The target is the relaxosome protein TraY from Gammaproteobacteria.

Target sequence: MRRMTTRPALGPCVSFKLDEDTHLKLVNAKERSGRSKAGEVVLRVKDHLLRYPDFYPTVTYKSVSFGPVVMARFDEDTNKKLIAAKNKSNRSKSHEVYLRLKAHLFEFPDFYSSEVEVIRRSVSET

Starting minibinder sequence: DEAAREYADDSPDDIIENAGHLRIAVEYAAREGDEDEYDLAQRLYRNAVRALQARVDAGQLTDEQVRDFQRVLDEYDALMRYLARRRAAQ

Folding the sequences together gives this model.
């Protein structure tokens, strides 16, 4: 269908359950950054996919059976990278996001993404 | 269909799992009185269901996947009936 759209194109929603510890870390991080919870997830997962196109953590966490659900929509490019990654790892899409988010929150309690220069300044400040 | 295009690269199992999570998100938002999240989660659920229905119509789901999809639909319908009764009782 040929229709002009004035809105940015986003991929489908990815929803996933979080364990309570990871959810607390996410909420604390997003409060410090001033982002929405979904925005925090998108930036962190996008960054993690860039750092680790394929991700095989030493410790494997089981799927969360019940817990807070988070929803996020990724841009088309990030969504394609995510699907490629989950297919190689043989995980569900939701579980791929969960593991990557959990790892990212552990490594970076606070994160200032896409502004690559902010990342460089953070390294310099160590 | 836009929903079908959005989910074109997702496996049926991933879409089914996502729909189940979205039902839980709807329930949680309703309990918290978060109307914006409630509306968003419902819209996202409907998109996932439309994508799955298109797969069913094209014969692209296994019998097990159809059962899993039906279970998610039944659970969502039950939730929506429950929430409607709560609002009527207020």
């Amino acid at each position: 269908m040929r229709r002009m759209t004035t809105r940015p194109a986003l991929g489908p929603c990815v929803s996933f359950k979080l364990d309570e510890d990871t959810h607390l870390k996410l909420v604390n991080a997003k409060e410090r950054s001033g982002r929405s919870k979904a925005g925090e997830v998108v930036l962190r997962v996008k960054d993690h996919l860039l750092r680790y196109p394929d991700f095989y953590p030493t410790v494997t966490y089981k799927s969360v059976s019940f817990g807070p659900v988070v929803m996020a929509r990724f841009d088309e490019d990030t969504n394609k990278k995510l699907i490629a990654a989950k297919n190689k790892s043989n995980r569900s899409k939701s579980h791929e996001v969960y593991l990557r988010l959990k790892a990212h929150l552990f490594e970076f309690p606070d994160f200032y993404s896409s502004e690559v220069e902010v990342i460089r300044r953070s390294v310099s400040e160590t | 269909d836009e929903a079908a295009r959005e989910y074109a690269d997702d496996s049926p199992d991933d879409i089914i799992e996502n729909a189940g999570h979205l039902r839980i998100a709807v329930e949680y938002a309703a309990r918290e009185g978060d109307e914006d999240e409630y509306d968003l989660a419902q819209r996202l659920y409907r998109n996932a269901v439309r994508a799955l229905q298109a797969r069913v119509d094209a014969g692209q789901l296994t019998d097990e996947q159809v059962r899993d999809f039906q279970r998610v639909l039944d659970e969502y319908d039950a939730l929506m009936r429950y929430l409607a009764r709560r609002r009527a009782a207020q």

All structures and binding effects described here were computed rather than measured, and they could be mistaken.

## Variant 1: Y7V and L44F

In the starting binder, Tyr7 in helix 1 rested against the target's Pro12, and Leu44 in helix 3 against its Cys13. Mutating both left predicted affinity about the same, so the starting design remained the current lead. Phe44 reached beyond Cys13 to target Met71 and Arg73, while the small Val7 only grazed Pro12. A gain at one site may have offset a loss at the other.

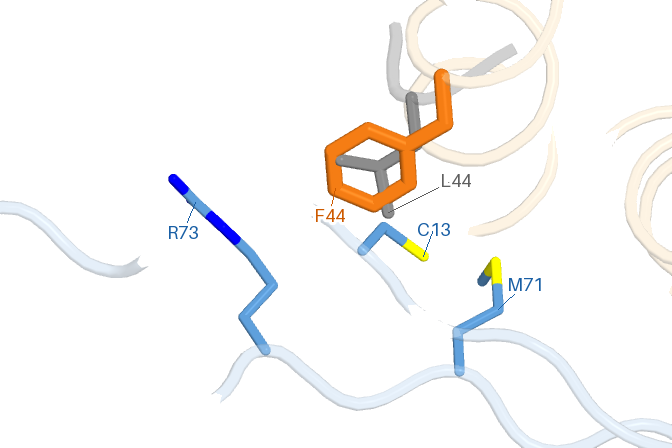
L44F with the old side chain in gray, the new one in orange, and target Cys13, Met71 and Arg73 in blue. Only one of the repeated predictions is pictured each time, with dashes for its possible hydrogen bonds; the text goes by what most predictions agree on, which may be fewer bonds.

## Variant 2: Y7I and S11G

Isoleucine replaced the binder's Tyr7, next to target Pro12, and glycine replaced Ser11, a loop residue that brushed target Lys86. Computed binding went down, and the complex could not be modelled reliably. Losing the aromatic ring or loosening the loop with glycine could have been responsible.

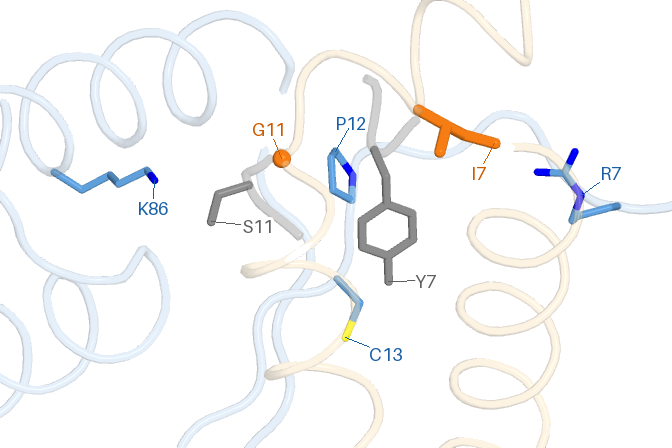
Y7I and S11G near target Arg7, Pro12, Cys13 and Lys86.

## Variant 3: E6Q and D10Y

The binder's Glu6, in helix 1, lay against target Pro12 and formed a salt bridge with target Arg73, while Asp10 in the binder's loop paired with target Lys93. Predicted affinity fell sharply when both were replaced, and no dependable binding arrangement emerged. Neither glutamine nor tyrosine is negatively charged, which suggests that at least one of these charge pairs mattered.

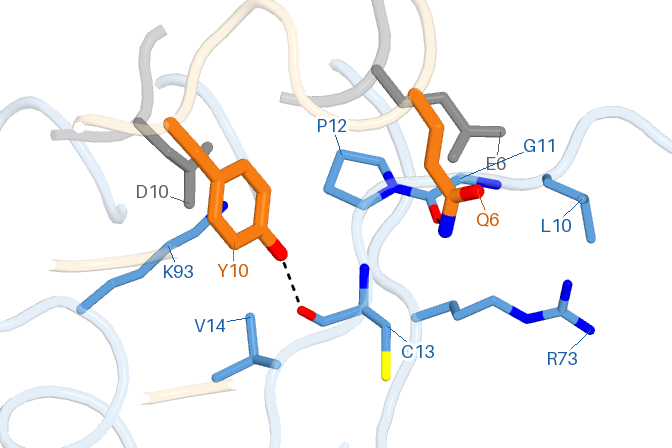
E6Q and D10Y with target residues including Pro12, Arg73 and Lys93.

## Variant 4: L22I

Leu22 in binder helix 2 touched the target's Ser15 and Met71. Swapping it for its isomer made little difference to computed binding, and the mutation was not kept. Ile22 held on to Met71 but not Ser15, and binder Leu44 took over from Glu37 in touching Met71. The site seemed to tolerate a reshaped side chain of the same size.

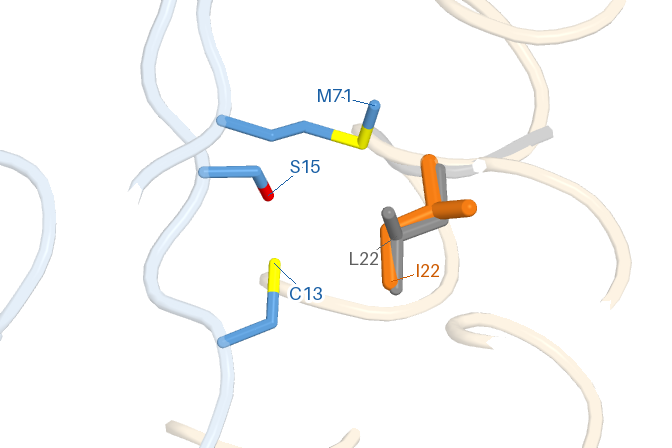
L22I beside target Cys13, Ser15 and Met71.

## Variant 5: Y28Q

Tyr28, farther along binder helix 2, had no consistent contact with the target. Glutamine here was predicted to strengthen binding, and this variant became the current lead. Gln28 formed a hydrogen bond to the backbone of target Val69. Its flexible amide could probably meet the main chain at an angle that the rigid tyrosine could not.

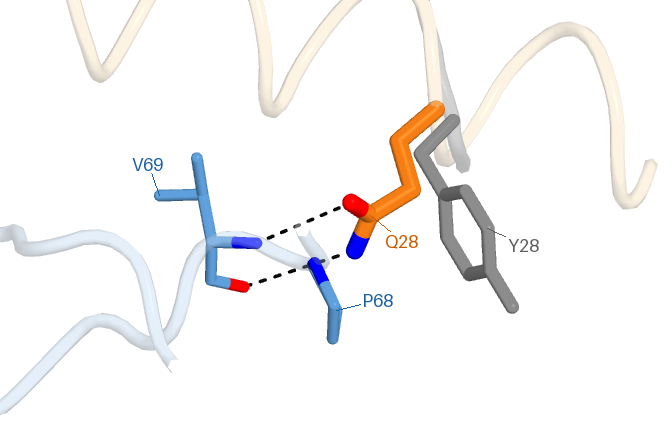
Y28Q next to target Pro68 and Val69.

## Variant 6: S11I and A25Q

Two small binder residues grew larger: Ser11, at the fringe of target Lys86, and Ala25 in helix 2, which sat against target Met71. The variant ranked far lower than the current lead, with no trustworthy model of the complex. Glutamine may have crowded a snug, nonpolar contact, or the branched isoleucine may have strained the loop.

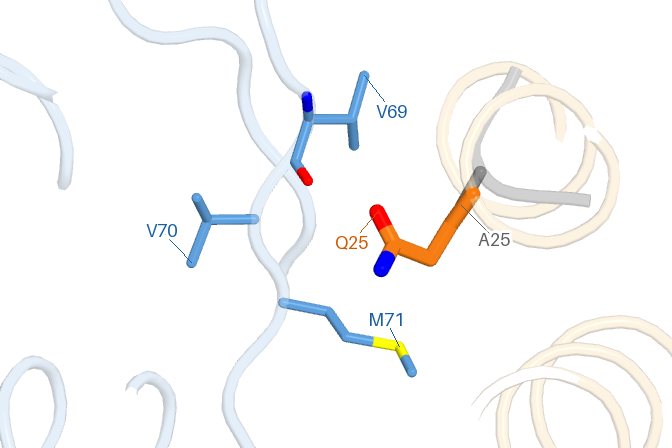
A25Q with target Val69, Val70 and Met71.

## Variant 7: D9E and L44F

The binder's loop residue Asp9 only skimmed target Lys80 and Ile83, and its Leu44 touched target Cys13. With both mutated, predicted affinity rose sharply, and the pair joined Y28Q in the current lead.

Glu9 stayed peripheral, whereas Phe44 spread across target Cys13, Met71 and Arg73. Binder Leu22 and Leu40 gained contact with target Ser15 and Met71, respectively, and binder Arg43 no longer sat near the like-charged Arg73. An aromatic ring suits sulfur-containing side chains and the flat face of arginine, making Phe44 an appealing explanation. Still, L44F had brought no gain alongside Y7V, and neither mutation was tested alone.

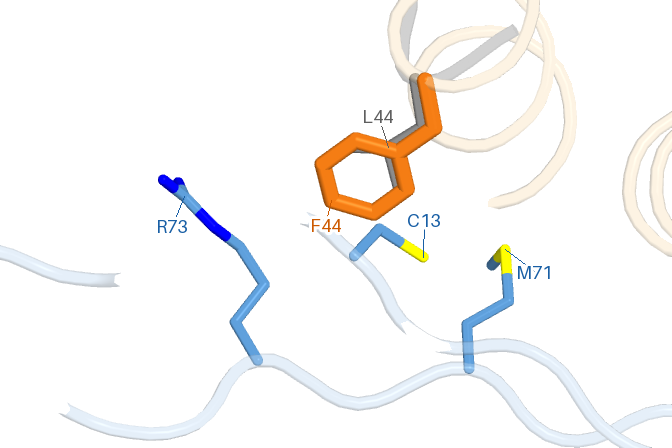
L44F among target Cys13, Met71 and Arg73.

## Variant 8: L22F

Phenylalanine replaced the binder's Leu22, which lay against target Ser15 and Met71. Computed binding went down steeply. The ring added a contact with target Cys13, but binder Asn18 lost its hydrogen bond to that residue's backbone. Binder His21 and Leu40 also parted from target Phe16 and Met71, respectively. The larger side chain probably wedged its neighbours away from their partners.

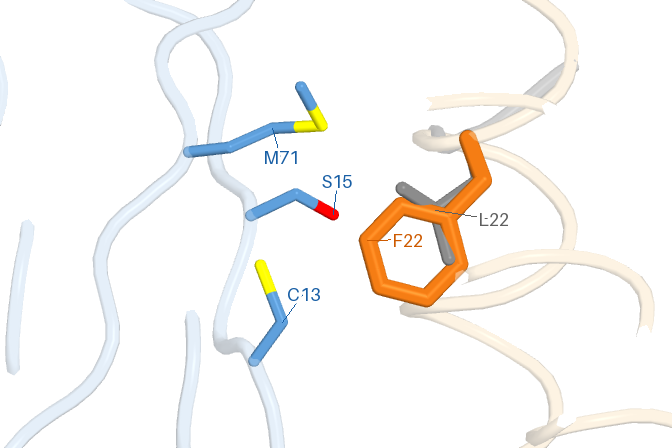
L22F with target Cys13, Ser15 and Met71.

## Variant 9: E9Y

Glu9 in the binder's loop made only glancing contact with target Lys80 and Ile83. Predicted affinity was lower with tyrosine in its place. Tyr9 merely brushed Ile83, and binder Glu6 lost contact with target Gly11. These small shifts do not explain the result well, though a longer-range attraction between the acid and Lys80 may have been lost.

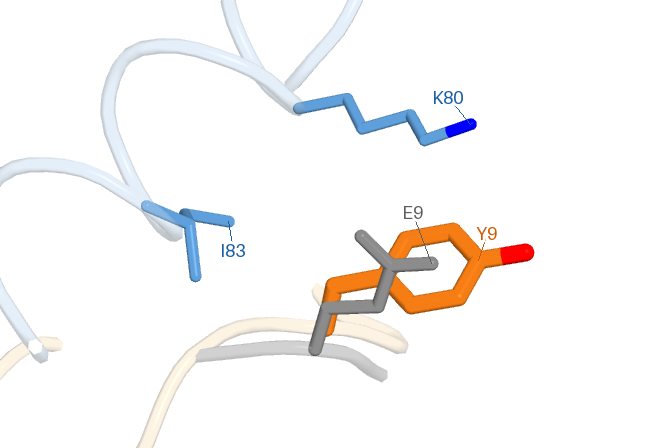
E9Y near target Lys80 and Ile83.

## Variant 10: L22I and A41K

The binder's Leu22 touched target Ser15 and Met71, and its Ala41, in helix 3, also met Met71. Together, the mutations were predicted to weaken binding greatly. Both new residues still reached Met71, but binder Glu37 no longer did. Binder His21 left target Phe16, and binder Gln28 lost its hydrogen bond to target Val69. Since L22I alone had been tolerated in the starting design, the likelier cause was a long, charged lysine in a space suited to alanine.

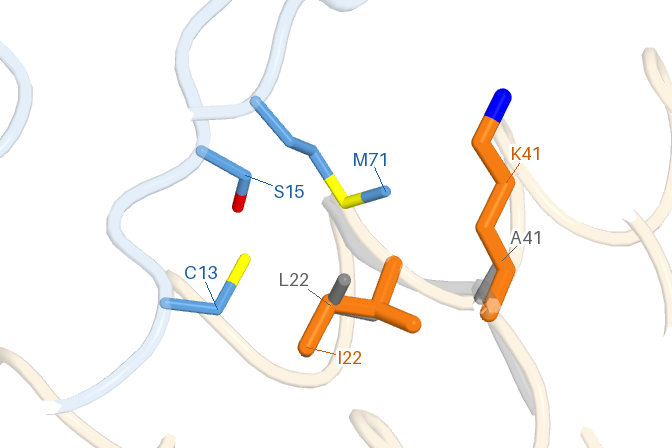
L22I and A41K around target Cys13, Ser15 and Met71.

## Variant 11: D14R and F44R

Asp14 in binder helix 2 formed a salt bridge with target Lys86, nestled against target Ser92 and Lys93, and hydrogen-bonded to the Lys93 backbone. Binder Phe44 covered target Cys13, Met71 and Arg73. With arginine at both positions, the variant ranked far lower and its placement on the target became uncertain. Each new positive charge would have faced another on the target, so repulsion is a plausible reason.

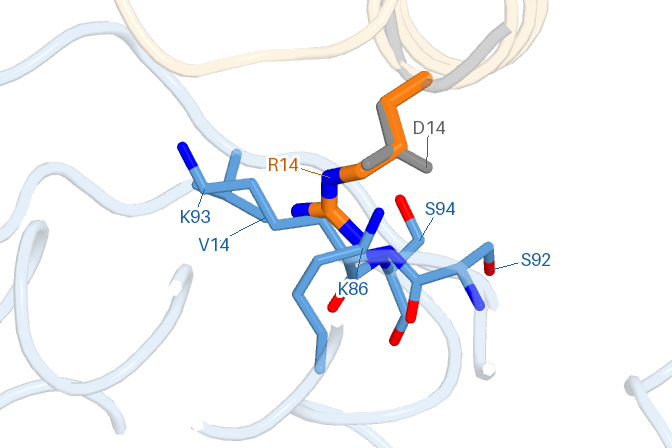
D14R laid onto the earlier design's pose, with target Val14, Lys86, Ser92, Lys93 and Ser94.

## Variant 12: S11A

The binder's Ser11, lightly touching target Lys86, was trimmed to alanine. Predicted affinity held steady, and the current lead was retained. Ala11 grazed Lys86 much as serine had, suggesting that the hydroxyl contributed little.

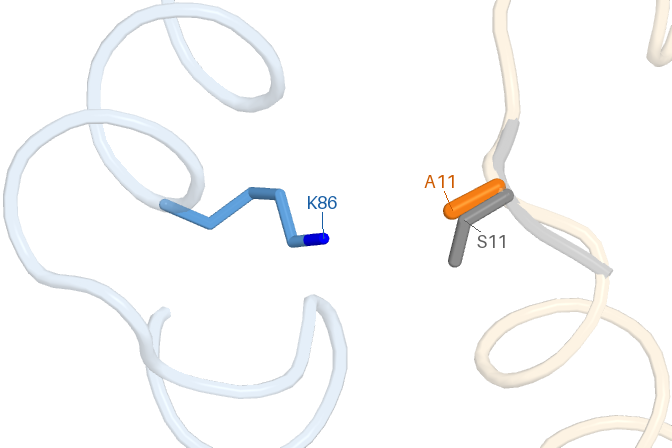
S11A beside target Lys86.

## Variant 13: S11D and E37K

This variant made the binder's Ser11 acidic, near target Lys86, and reversed the charge of its Glu37, which leaned on target Met71 from helix 3. Computed binding went up, and both mutations were carried into the current lead.

Asp11 formed a salt bridge with Lys86, while Lys37 preserved the Met71 contact. Binder Gln28 gained a hydrogen bond to the backbone of target Gly67, although binder Ala25 and Leu40 drew away from Met71. The new charge pair is the simplest explanation, but its effect cannot be separated from that of E37K.

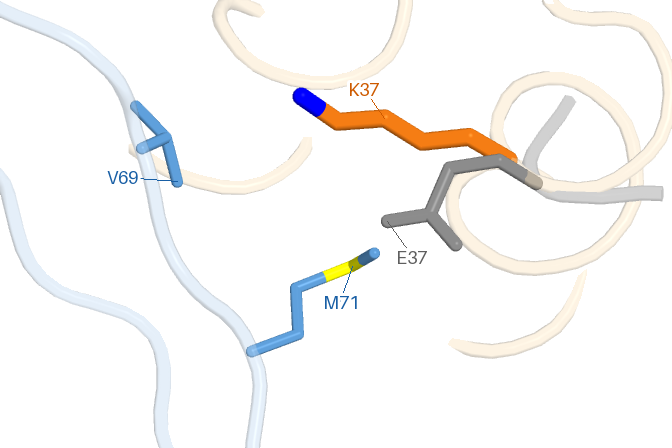
E37K near target Val69 and Met71.

## Variant 14: D14Q and Q28M

Binder Asp14 engaged target Lys86, Ser92 and Lys93. Binder Gln28 rested on target Pro68 and Val69 and hydrogen-bonded to the backbone at Gly67 and Val69. Replacing both made predicted affinity much lower and left no credible bound structure. Glutamine lacks aspartate's charge and methionine lacks glutamine's amide, so helix 2 may have lost an anchor at each end.

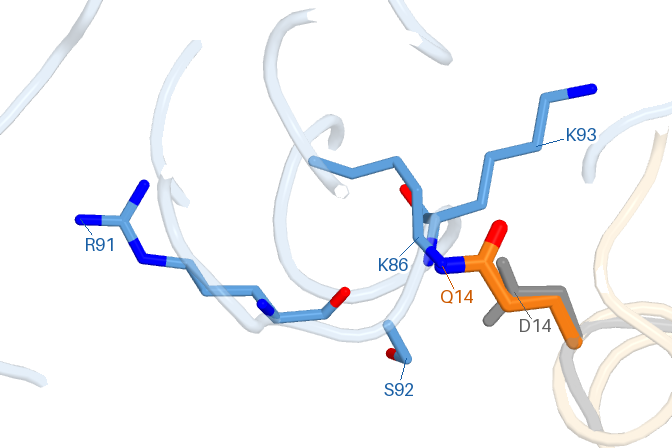
D14Q superimposed on the earlier design's pose, with target Lys86, Arg91, Ser92 and Lys93.

## Variant 15: E9F and Q28Y

Aromatic rings replaced the binder's Glu9, on the edge of target Lys80 and Ile83, and its Gln28, bonded to the target backbone at Gly67 and Val69. Predicted affinity fell a long way, and the new contacts could not be assigned with confidence. Both mutations may have hurt, since tyrosine had already fared worse than glutamate at position 9 and worse than glutamine at position 28.

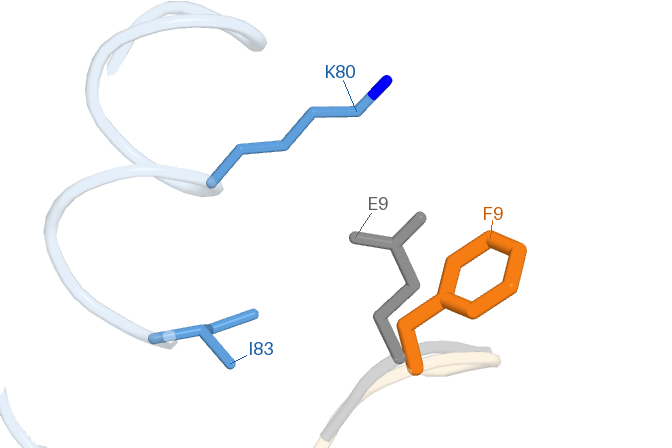
E9F overlaid on the earlier design's pose, near target Lys80 and Ile83.

## Variant 16: D14N and L22F

The binder's Asp14, partner to target Lys86, became its neutral counterpart, and its Leu22, against target Ser15 and Met71, became phenylalanine. The combination was predicted to weaken binding severely, and the binder's position was unresolved. L22F had caused a large drop by itself, so this result says little about the cost of neutralizing Asp14.

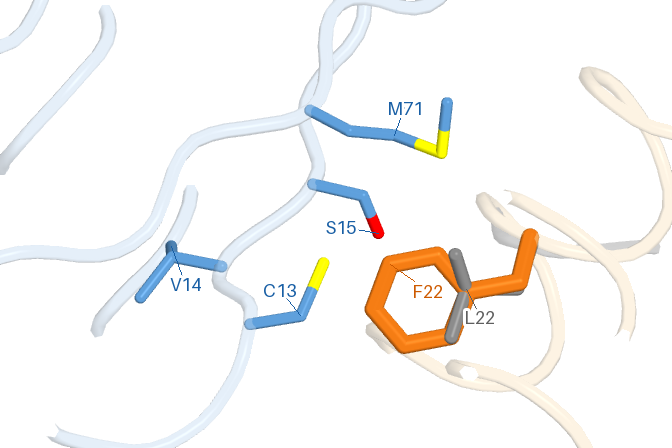
L22F laid onto the earlier design's pose, with target Cys13, Val14, Ser15 and Met71.

## Variant 17: E6L and E64R

Binder Glu6 touched target Gly11 and Pro12 and paired with target Arg73, whereas Glu64 in binder helix 4 had no lasting target contact. Computed binding was essentially unchanged, and neither mutation was adopted. Leu6 still lay against Gly11 and Pro12, and Arg64 found no steady partner. The lost salt bridge was apparently dispensable, unless E64R compensated indirectly.

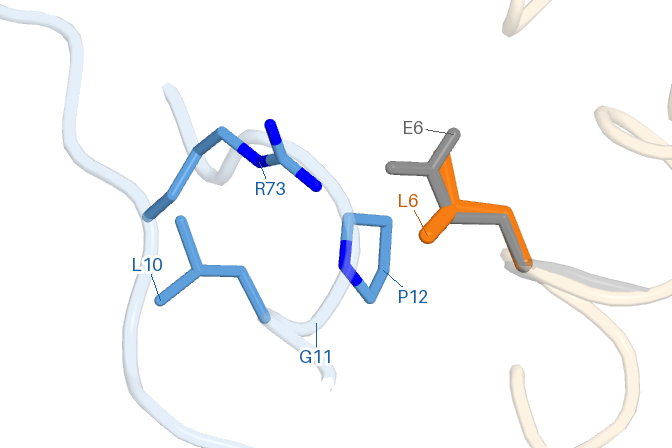
E6L with target Leu10, Gly11, Pro12 and Arg73.

## What TraY wants from a binder

The best design was variant 13, which carried D9E, S11D, Y28Q, E37K and L44F. Its predicted affinity was far higher than that of the starting design, and its interface was modelled with confidence.

Final sequence: DEAAREYAEDDPDDIIENAGHLRIAVEQAAREGDEDKYDLAQRFYRNAVRALQARVDAGQLTDEQVRDFQRVLDEYDALMRYLARRRAAQ

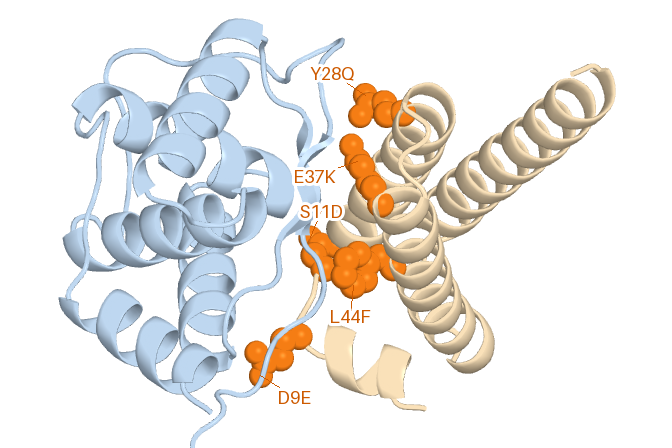
The final complex, with the target in pale blue, the binder in pale orange and side chains that differ from the start as orange spheres.

The predictions favor a binder whose helix 2 offers hydrogen bonds to the target's backbone: Asn18 to target Cys13 and Ser15, His21 to target Ser15, and Gln28 to target Gly67 and Val69. Glutamine at position 28 has the most direct support, since Asn18 and His21 were never varied.

They also favor an acidic patch, with binder Asp10 facing target Lys93 and binder Asp11 and Asp14 facing target Lys86. Glutamate was preferred to tyrosine at nearby binder position 9, while the charge at position 6 seemed optional. Around target Met71, size appeared to matter: the favored binder had an aromatic ring at position 44, a leucine-sized side chain at 22 and a small alanine at 41, with another alanine at 25 beside target Val69.

The clearest things to avoid are phenylalanine at binder position 22 and tyrosine at 9. Less directly, the paired mutations argue against long side chains at 25 or 41, removing the acids at 10 or 14, and placing positive charges opposite the target's Lys86 and Arg73.